# Reading the interface between a minibinder and a DUF2000 protein

A glutamine flanked by lysines sits on a helix of our target, a bacterial DUF2000 domain-containing protein. Its amide can both donate and accept hydrogen bonds, and just beyond it runs a loop of glycines, leucines and a serine, ending in a histidine.

Target sequence: MKIVMLVNKKLPVGLATNTAAVLGISLGKAKKEIIGADLKDGSDIVHKGITSESIPILGADSQTLKQIYDKAIANNQVEVIDFSQLAQRCRDYKDYSQRLSQTRNQDLELSGLCLCGPKKDIQKLTGSLGLYH

Starting minibinder, 81 residues: QSPADELFERLREEAGEYSPAFVLAARQLFRDPAFRRFLNEGGLAGRQSFVDFFVDYEDEEDEGVVQAARRALQARVRALQ

Structure prediction before any mutation:
């Protein structure tokens, strides 16, 4: 299994980092098993568990994000978490719920995606993308 | 940083996930100026040719098989230019 995040290259860094953080929270809920145990350092101080899986962050523009999203949701072997620019700009979850319900999927502009699935499926979807910068 | 540079950086970071034969061939591809230009200037279609090579050979352990595929890809890229 492979996990990748895709972040919109056009976002300012504050919004790009926020996008990865939000996707990471959703990923942690969806796949709690990737969260490692709490660990002690050489001074016996406890550090809370973090992801045990590699999660590369790739860059893509809005058009590429939407194309990958459409392909990914059509593949039942790939788990998809999306985060739209609409969601990113909403005041709270109630605002998000209302505005999302009024927006066609084709009209959403994505801030990012998190994809989880078989290595070959993920590479087929994302193999043209380099690391986010 | 160019699209080819960003993609090669990803391949380096992920090299442990691929066969040694594939990693070698990928390094050779990304040293080829014609291939780099193809990735940088070919848009989505240019990058798809690499994705197809990537998917087909990322786990291939036979160096001769991967090298033959690399050479075929490079020849096709040059024929398109």
């Amino acid at each position: 299994m492979k996990i990748v995040m895709l972040v919109n290259k056009k976002l300012p860094v504050g919004l790009a980092t926020n996008t990865a953080a939000v996707l990471g929270i959703s990923l942690g809920k969806a796949k709690k098993e990737i969260i490692g145990a709490d660990l002690k350092d050489g001074s016996d101080i406890v550090h809370k568990g973090i992801t045990s899986e590699s999660i590369p962050i790739l860059g893509a523009d809005s058009q590429t994000l939407k194309q990958i999203y459409d392909k990914a949701i059509a593949n039942n072997q790939v788990e998809v978490i999306d985060f739209s620019q609409l969601a990113q700009r909403c005041r709270d979850y109630k605002d998000y719920s209302q505005r999302l319900s009024q927006t066609r999927n084709q009209d959403l502009e994505l801030s990012g995606l998190c994809l989880c699935g078989p290595k070959k499926d993920i590479q087929k979807l994302t193999g043209s993308l380099g690391l986010y910068h | 940083q160019s699209p080819a540079d960003e993609l090669f950086e990803r391949l380096r970071e992920e090299a442990g996930e691929y066969s040694p034969a594939f990693v070698l061939a990928a390094r050779q591809l990304f040293r080829d100026p014609a291939f780099r230009r193809f990735l940088n200037e070919g848009g989505l279609a240019g990058r798809q040719s690499f994705v197809d090579f990537f998917v087909d050979y990322e786990d291939e352990e036979d160096e001769g098989v991967v090298q033959a595929a690399r050479r075929a890809l490079q020849a096709r890229v040059r024929a398109l230019q």

The binder meets this surface mainly through helices 1 and 4 and the loops that follow them. Nothing here is measured in a lab: the structures are predicted, and each effect is called from a computed assessment of the interface. Mutations are always in the binder, and each variant is built on and compared with the best design so far, called the reference.

## Around the target's glutamine

We begin with E9→N/Y18→E/F50→S. In the starting binder, E9 rests against target L131 and hydrogen-bonds to H133, Y18 hydrogen-bonds to the target's glutamine, Q123, and F50 grazes target G127. Together, these mutations greatly worsen predicted binding. The variant has no reliable bound pose, so the damage could reflect lost hydrogen bonds, poorer packing within the binder, or both.

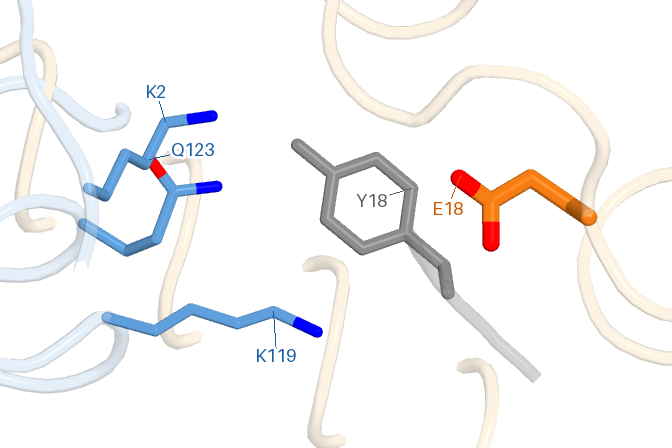
Y18→E overlaid on the reference pose, with the old side chain gray, the new one orange, and target K2, K119 and Q123 blue. Each close-up shows one of several predicted models, with close polar atoms joined by dashes; only those that persist from model to model count as bonds in the text.

F54→M changes a helix 4 residue that lies against target Q123. Under this variant, interaction with the target is predicted to be favoured, and it becomes the reference. M54 keeps that contact and also reaches target G127, while binder E58 gains a hydrogen bond to Q123. A flexible methionine may fit beside the glutamine more easily than a rigid ring.

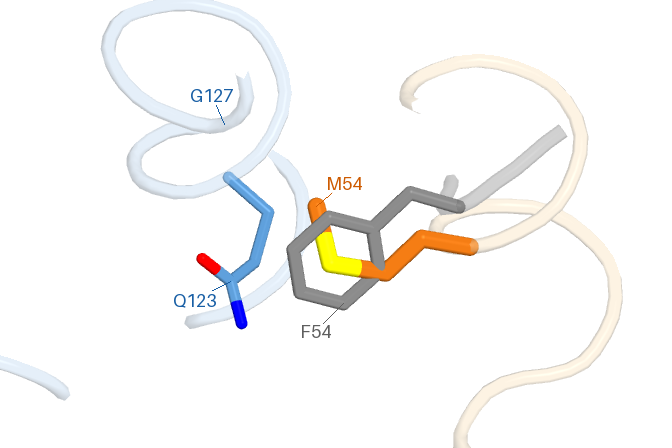
F54→M beside target Q123 and G127.

E9→Q/E58→D/D59→T alters three acidic residues. Binder E9 contacts target L131 and H133, E58 leans on target K119 while bonding to Q123, and D59 forms a salt bridge with that same lysine. With these mutations, predicted affinity falls. D58 keeps the hydrogen bond and pairs with target K119 and K120, but Q9 and T59 make only glancing contact, and binder R10 and Y18 lose their bonds to target Q123. The losses seem to outweigh the new salt bridges.

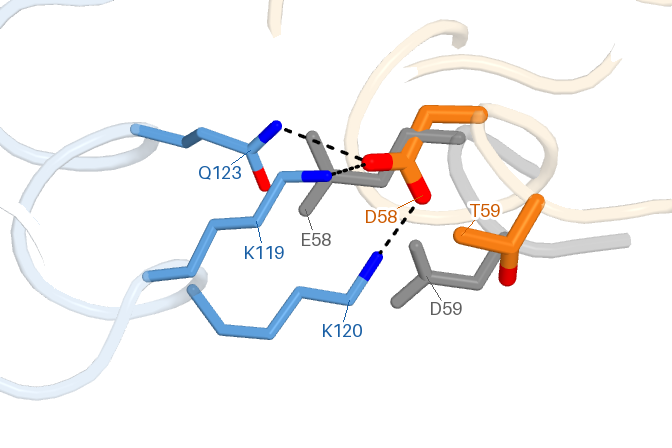
E58→D and D59→T with target K119, K120 and Q123.

E58→W replaces only the loop glutamate that touches target K119 and Q123. It leaves the design a much weaker binder in the prediction. No dependable complex emerges, plausibly because a bulky, uncharged ring is a poor substitute for a carboxylate among lysines.

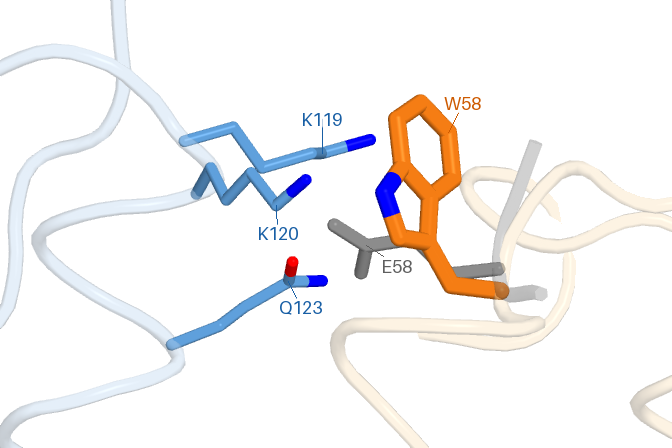
E58→W near target K119, K120 and Q123.

## Helix 1 and the surfaces beside it

In E13→Y/Y18→D/F50→W, the outgoing E13 sits against target L131, Y18 bonds to target Q123, and F50 has no consistent partner on the target. This combination greatly improves predicted binding, and all three mutations carry forward.

Y13 spans target P56 and L131, D18 forms a salt bridge with target K119, and W50 only brushes target G127. An aromatic ring should suit a proline and leucine patch, as an acid suits a lysine, but no mutation can be credited separately.

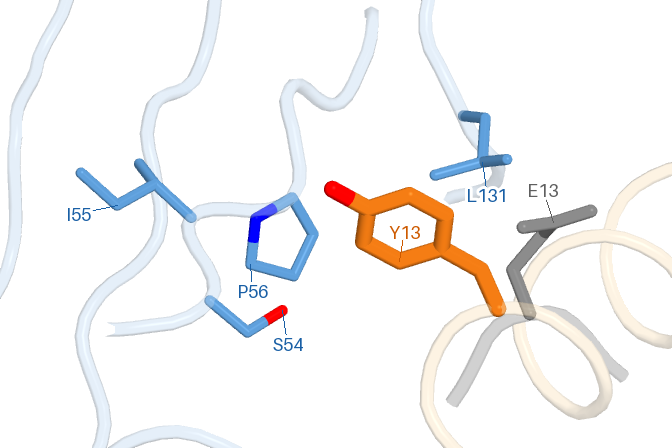
E13→Y with target S54, I55, P56 and L131.

L7→E/E17→D changes a leucine nestled against target S128 and a glutamate that pairs with target K2 and makes a backbone hydrogen bond to K119. Under this variant, the modelled interaction is strongly disfavoured. The binder's placement becomes uncertain. Burying a charge at position 7 could be costly, and the shorter aspartate might not reach the lysine.

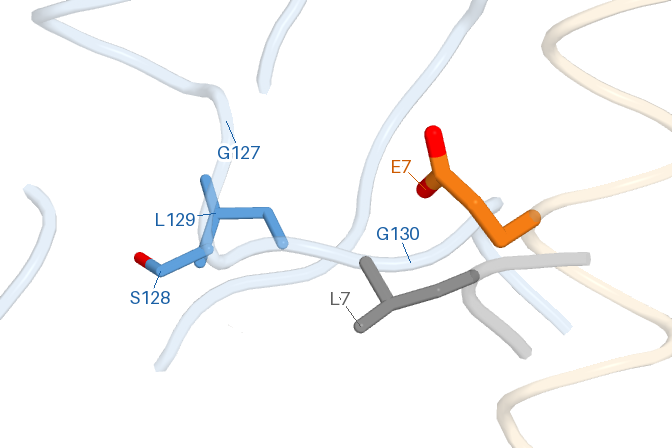
L7→E beside the target loop from G127 to G130.

R10→P/Y13→Q involves the binder's most connected residue. R10 lies against target L58 and L131 and hydrogen-bonds to Q123, T126 and the backbones of T126 and L129, while binder Y13 covers target P56 and L131. With both replaced, computed affinity falls steeply. There is no trustworthy pose to inspect, but proline cannot supply arginine's hydrogen bonds and probably distorts the helix. Losing the tyrosine ring may add to the cost.

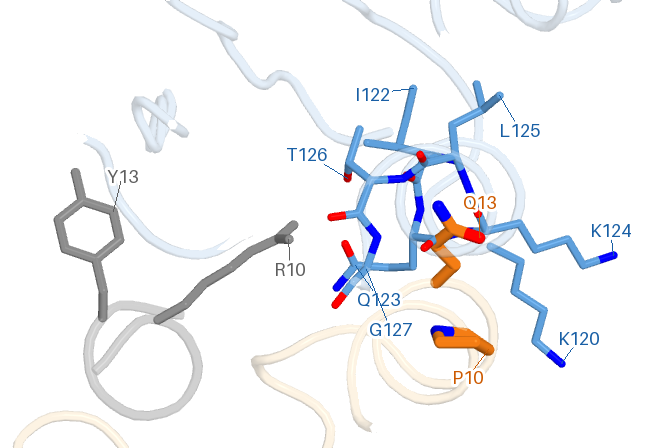
R10→P and Y13→Q overlaid on the reference pose, with target residues including Q123, T126 and G127.

L7→E/E17→L/V55→L touches both contact helices. Binder L7 meets target S128, E17 engages target K2 and K119, and V55 sits among target K120, Q123 and K124. The trio leaves a far weaker predicted binder, with no settled pose. Both variants containing L7→E fare badly, though both also alter E17, so the cause stays open.

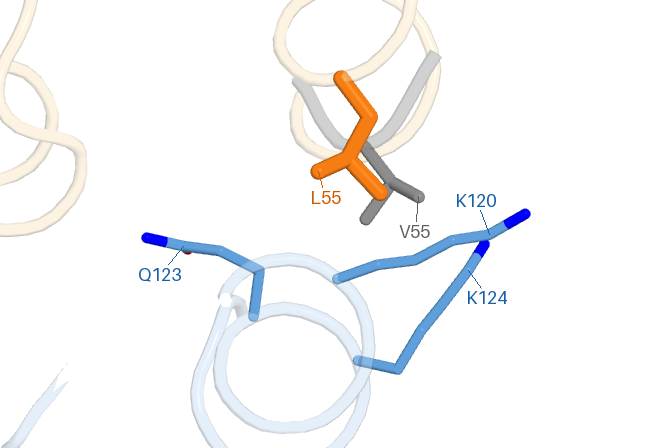
V55→L among target K120, Q123 and K124.

Consider E6→A/E58→M, which removes one acid lying against target H133 and another that pairs with target K119 and bonds to Q123. Predicted binding worsens sharply, and the complex cannot be placed with confidence. The result fits a preference for glutamate at binder position 58, although E6→A may contribute.

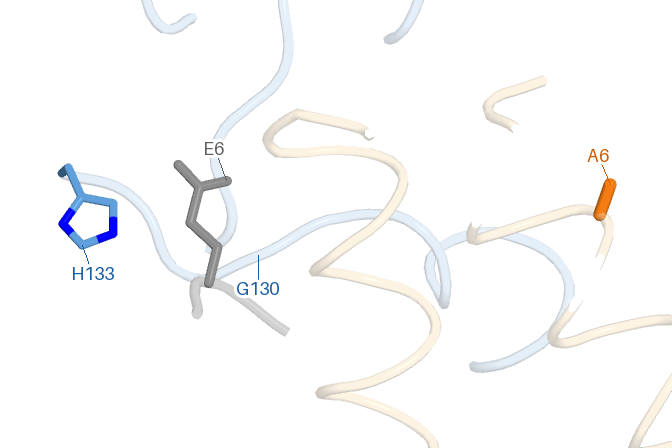
E6→A overlaid on the reference pose near target G130 and H133.

## Along the target's helix and terminal loop

G46→A/Q48→M changes two helix 4 residues with no regular contact with the target. Under this variant, the computed interaction is favoured, and both mutations join the reference. A46 still has no steady partner, and M48 just skims target K124 and S128. Binder V55 gains a backbone hydrogen bond to target K120, while E58 loses its salt bridge to target K119. These contacts do not clearly explain the gain; alanine may steady the helix better than glycine.

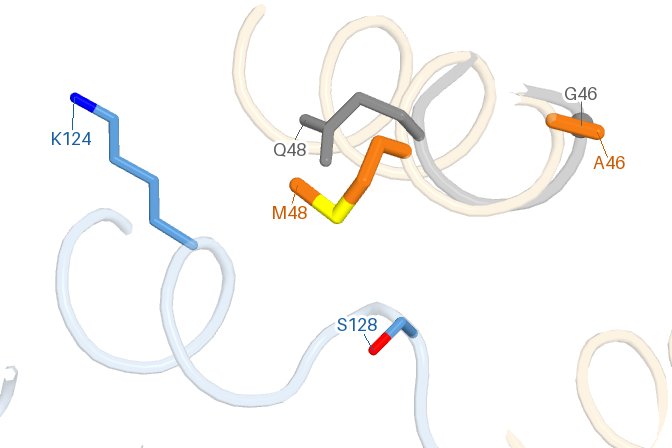
Q48→M and G46→A with target K124 and S128.

E6→G/V55→A trims two side chains. E6 now only grazes target G130, whereas V55 fits against target K120, Q123 and K124. With this pair, predicted affinity drops a long way. A55 keeps the backbone hydrogen bond but loses valine's packing, and binder M54 shifts from target Q123 to G127. Alanine is probably too small here, and glycine may also loosen helix 1.

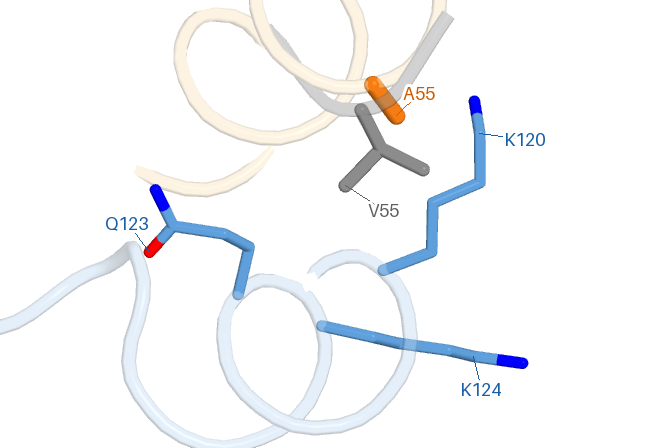
V55→A beside target K120, Q123 and K124.

E6→M/L7→P changes neighbours, one lightly touching target G130 and the other resting on S128. The result is expected to be a much weaker binder. M6 settles against target L129 and G130, but P7 loses contact, binder R10 gives up its bond to the target's L129 backbone, and binder E9 and R47 lose packing. Proline likely disturbs how helix 1 sits against the loop.

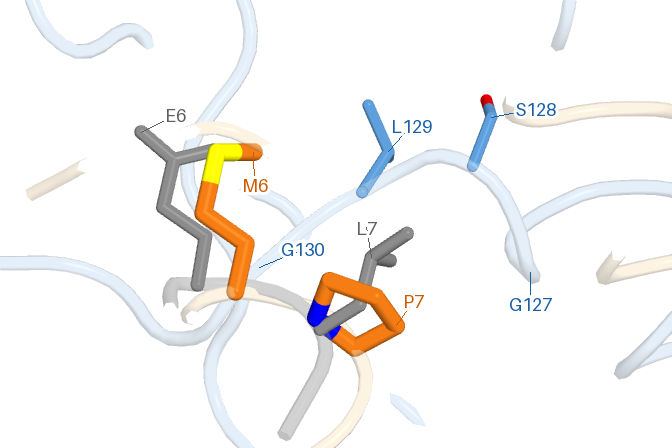
E6→M and L7→P along target G127, S128, L129 and G130.

Consider E58→P, at the glutamate that lies on target K119 and bonds to Q123. It greatly worsens modelled binding. P58 scarcely reaches the lysine, binder R10 loses its own bond to target Q123, and binder E9 lets go of target L131 and H133. Removing the carboxylate and constraining the loop may shift the binder enough to affect distant contacts.

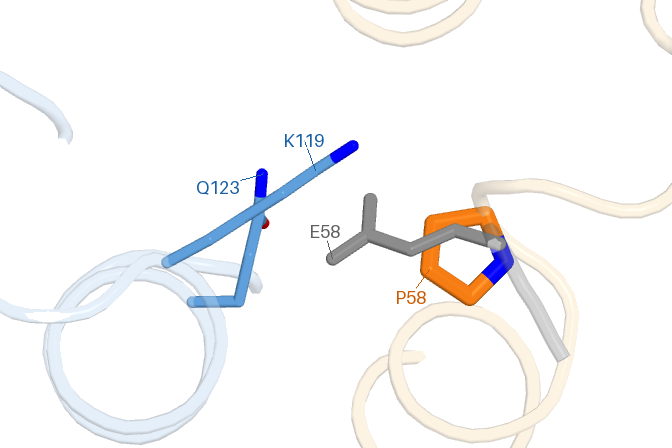
E58→P beside target K119 and Q123.

In E9→D/M54→R/D56→R, the outgoing E9 engages target L131 and H133, M54 lies against target Q123, and D56 brushes target K120. Under this variant, interaction is predicted to be disfavoured. D9 retains only a light touch on L131, R54 still meets Q123, and R56 has no steady partner, though binder E6 picks up a bond to target H133. Shorter reach at position 9 or added positive charge near the target's lysines could be responsible.

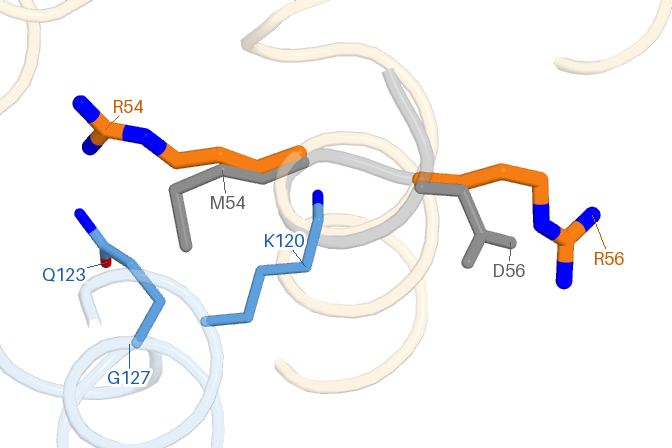
M54→R and D56→R with target K120, Q123 and G127.

## The margins of the interface

E6→A/A15→E/A46→G acts away from the main contacts: E6 skims target G130, and neither alanine consistently touches the target. With these mutations, modelled affinity falls sharply, and no convincing pose remains. Direct contacts do not explain this. An effect on the binder's own fold is possible, including from the return of glycine to helix 4.

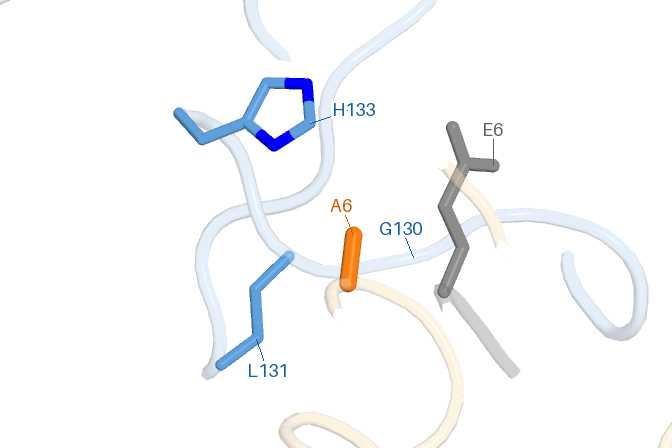
E6→A near target G130, L131 and H133.

F8→E swaps a ring for an acid at a helix 1 position with no lasting target contact. It leaves the design about as good a binder in the prediction, and the reference keeps F8. E8 finds no partner either, suggesting that this position points away from the interface.

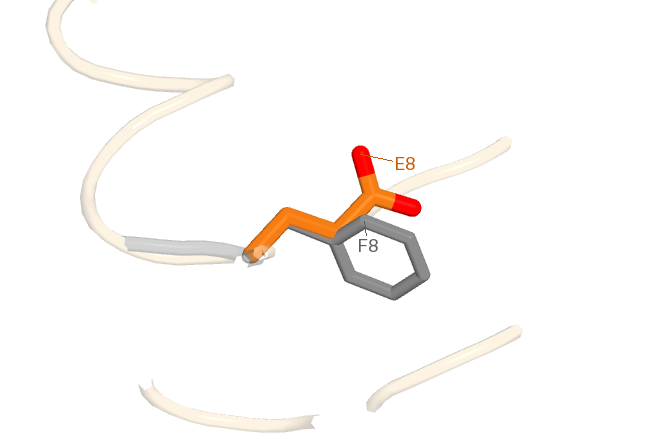
F8→E, with no target residue close enough to draw.

## Charged side chains facing the strands and helix

Consider R10→Q/M48→Q. Binder R10 lies on target L58 and L131 and bonds to Q123, T126 and L129, while binder M48 lightly touches target K124 and S128. Predicted binding becomes much worse. Q10 merely grazes the target's leucines and makes none of those hydrogen bonds, and Q48 has no steady contact. Losing arginine's reach and bonding is the likelier cause, though it is not tested alone.

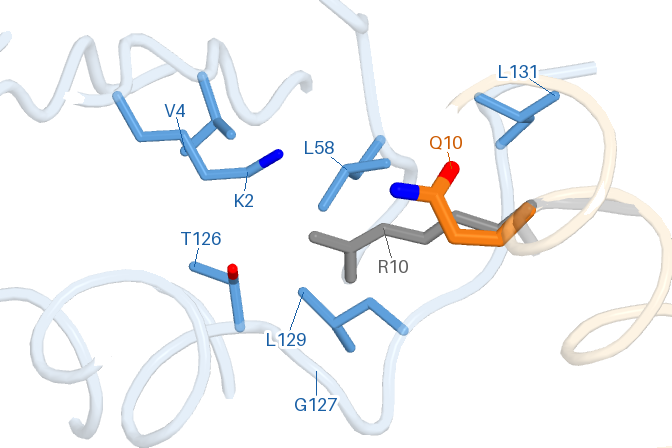
R10→Q with target residues including L58, T126, L129 and L131.

D18→N/D56→E neutralises an aspartate paired with target K119 and lengthens one that grazes target K120. Under this variant, the computed interaction is essentially unaffected, and the reference stands. Both new residues touch their lysines only lightly. The D18 salt bridge appears dispensable, perhaps because binder D59 also pairs with target K119.

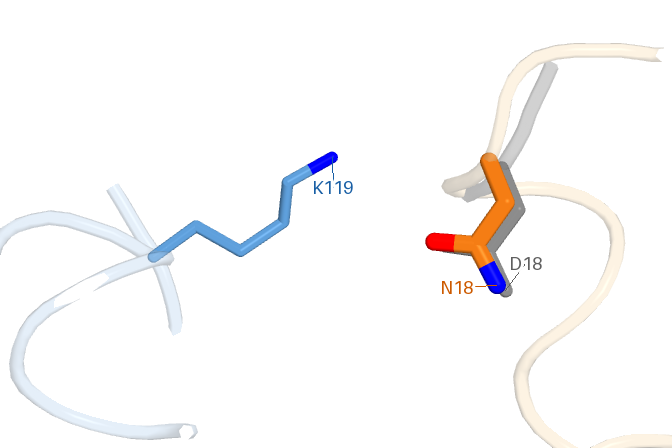
D18→N beside target K119.

In E14→L/L44→Q/E63→P, the outgoing E14 forms a salt bridge with target K2 and rests on P56, L44 brushes target S128, and E63, in helix 5, has no regular contact. With this set, predicted affinity falls heavily. L14 still meets target P56 and Q44 gains a hydrogen bond to target S128, but both salt bridges to target K2 disappear, along with binder E17's backbone bond to target K119. Leaving K2 unpaired near binder R10 may be costly, as may a proline in helix 5.

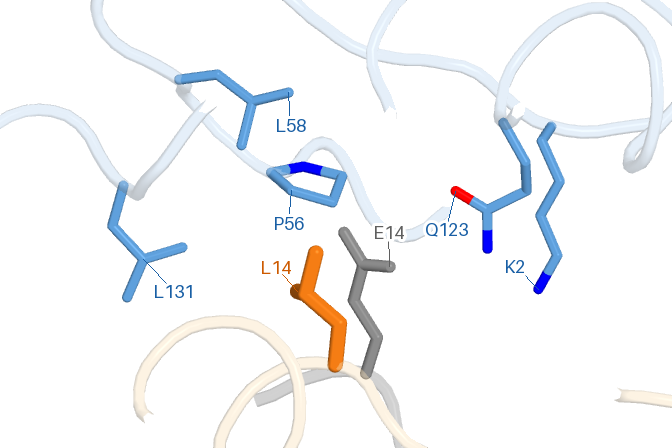
E14→L with target residues including K2, P56 and L58.

## What this target wants from a binder

The best design overall carries E13→Y/Y18→D/G46→A/Q48→M/F50→W/F54→M. Its modelled interface is confident, and it is predicted to bind far better than the start.

Its sequence: QSPADELFERLRYEAGEDSPAFVLAARQLFRDPAFRRFLNEGGLAARMSWVDFMVDYEDEEDEGVVQAARRALQARVRALQ

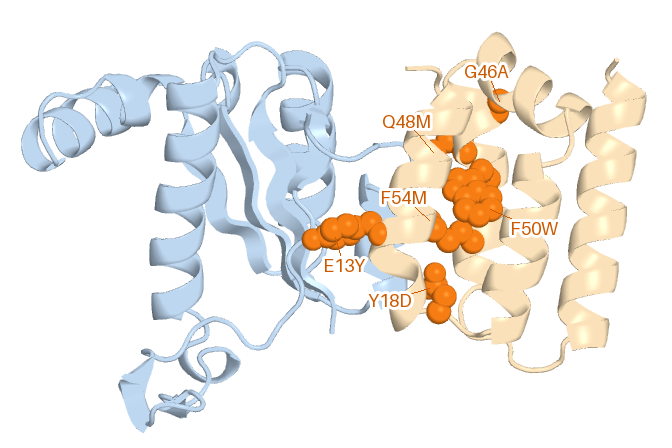
The whole complex, with the target pale blue, the binder pale orange and side chains that differ from the start as orange spheres.

On binder helix 1, the predictions favour arginine at position 10, long enough to lie across the target's leucines and hydrogen-bond to Q123, T126 and the nearby backbone. Around it they favour leucine at 7 against target S128, glutamate at 9 reaching target H133, an aromatic ring at 13 over target P56 and L131, and glutamates at 14 and 17 facing target K2. These preferences are inferred from mutations made in groups.

On helix 4 and the following loop, single mutations give firmer evidence: methionine is preferred to phenylalanine at binder position 54, and glutamate to tryptophan or proline at 58, both beside target Q123. Grouped mutations also point to valine at 55 against the target's helix and an acid at 59 for target K119. Binder position 8 tolerates an acid, and 18 and 56 accept conservative changes.

The predictions disfavour variants that put proline into contact segments, shrink well-packed side chains, or strip the acids from around target K2. What they favour overall is a pair of intact helices with snug nonpolar contacts, a central hydrogen-bonding arginine and an acidic edge facing the target's lysines.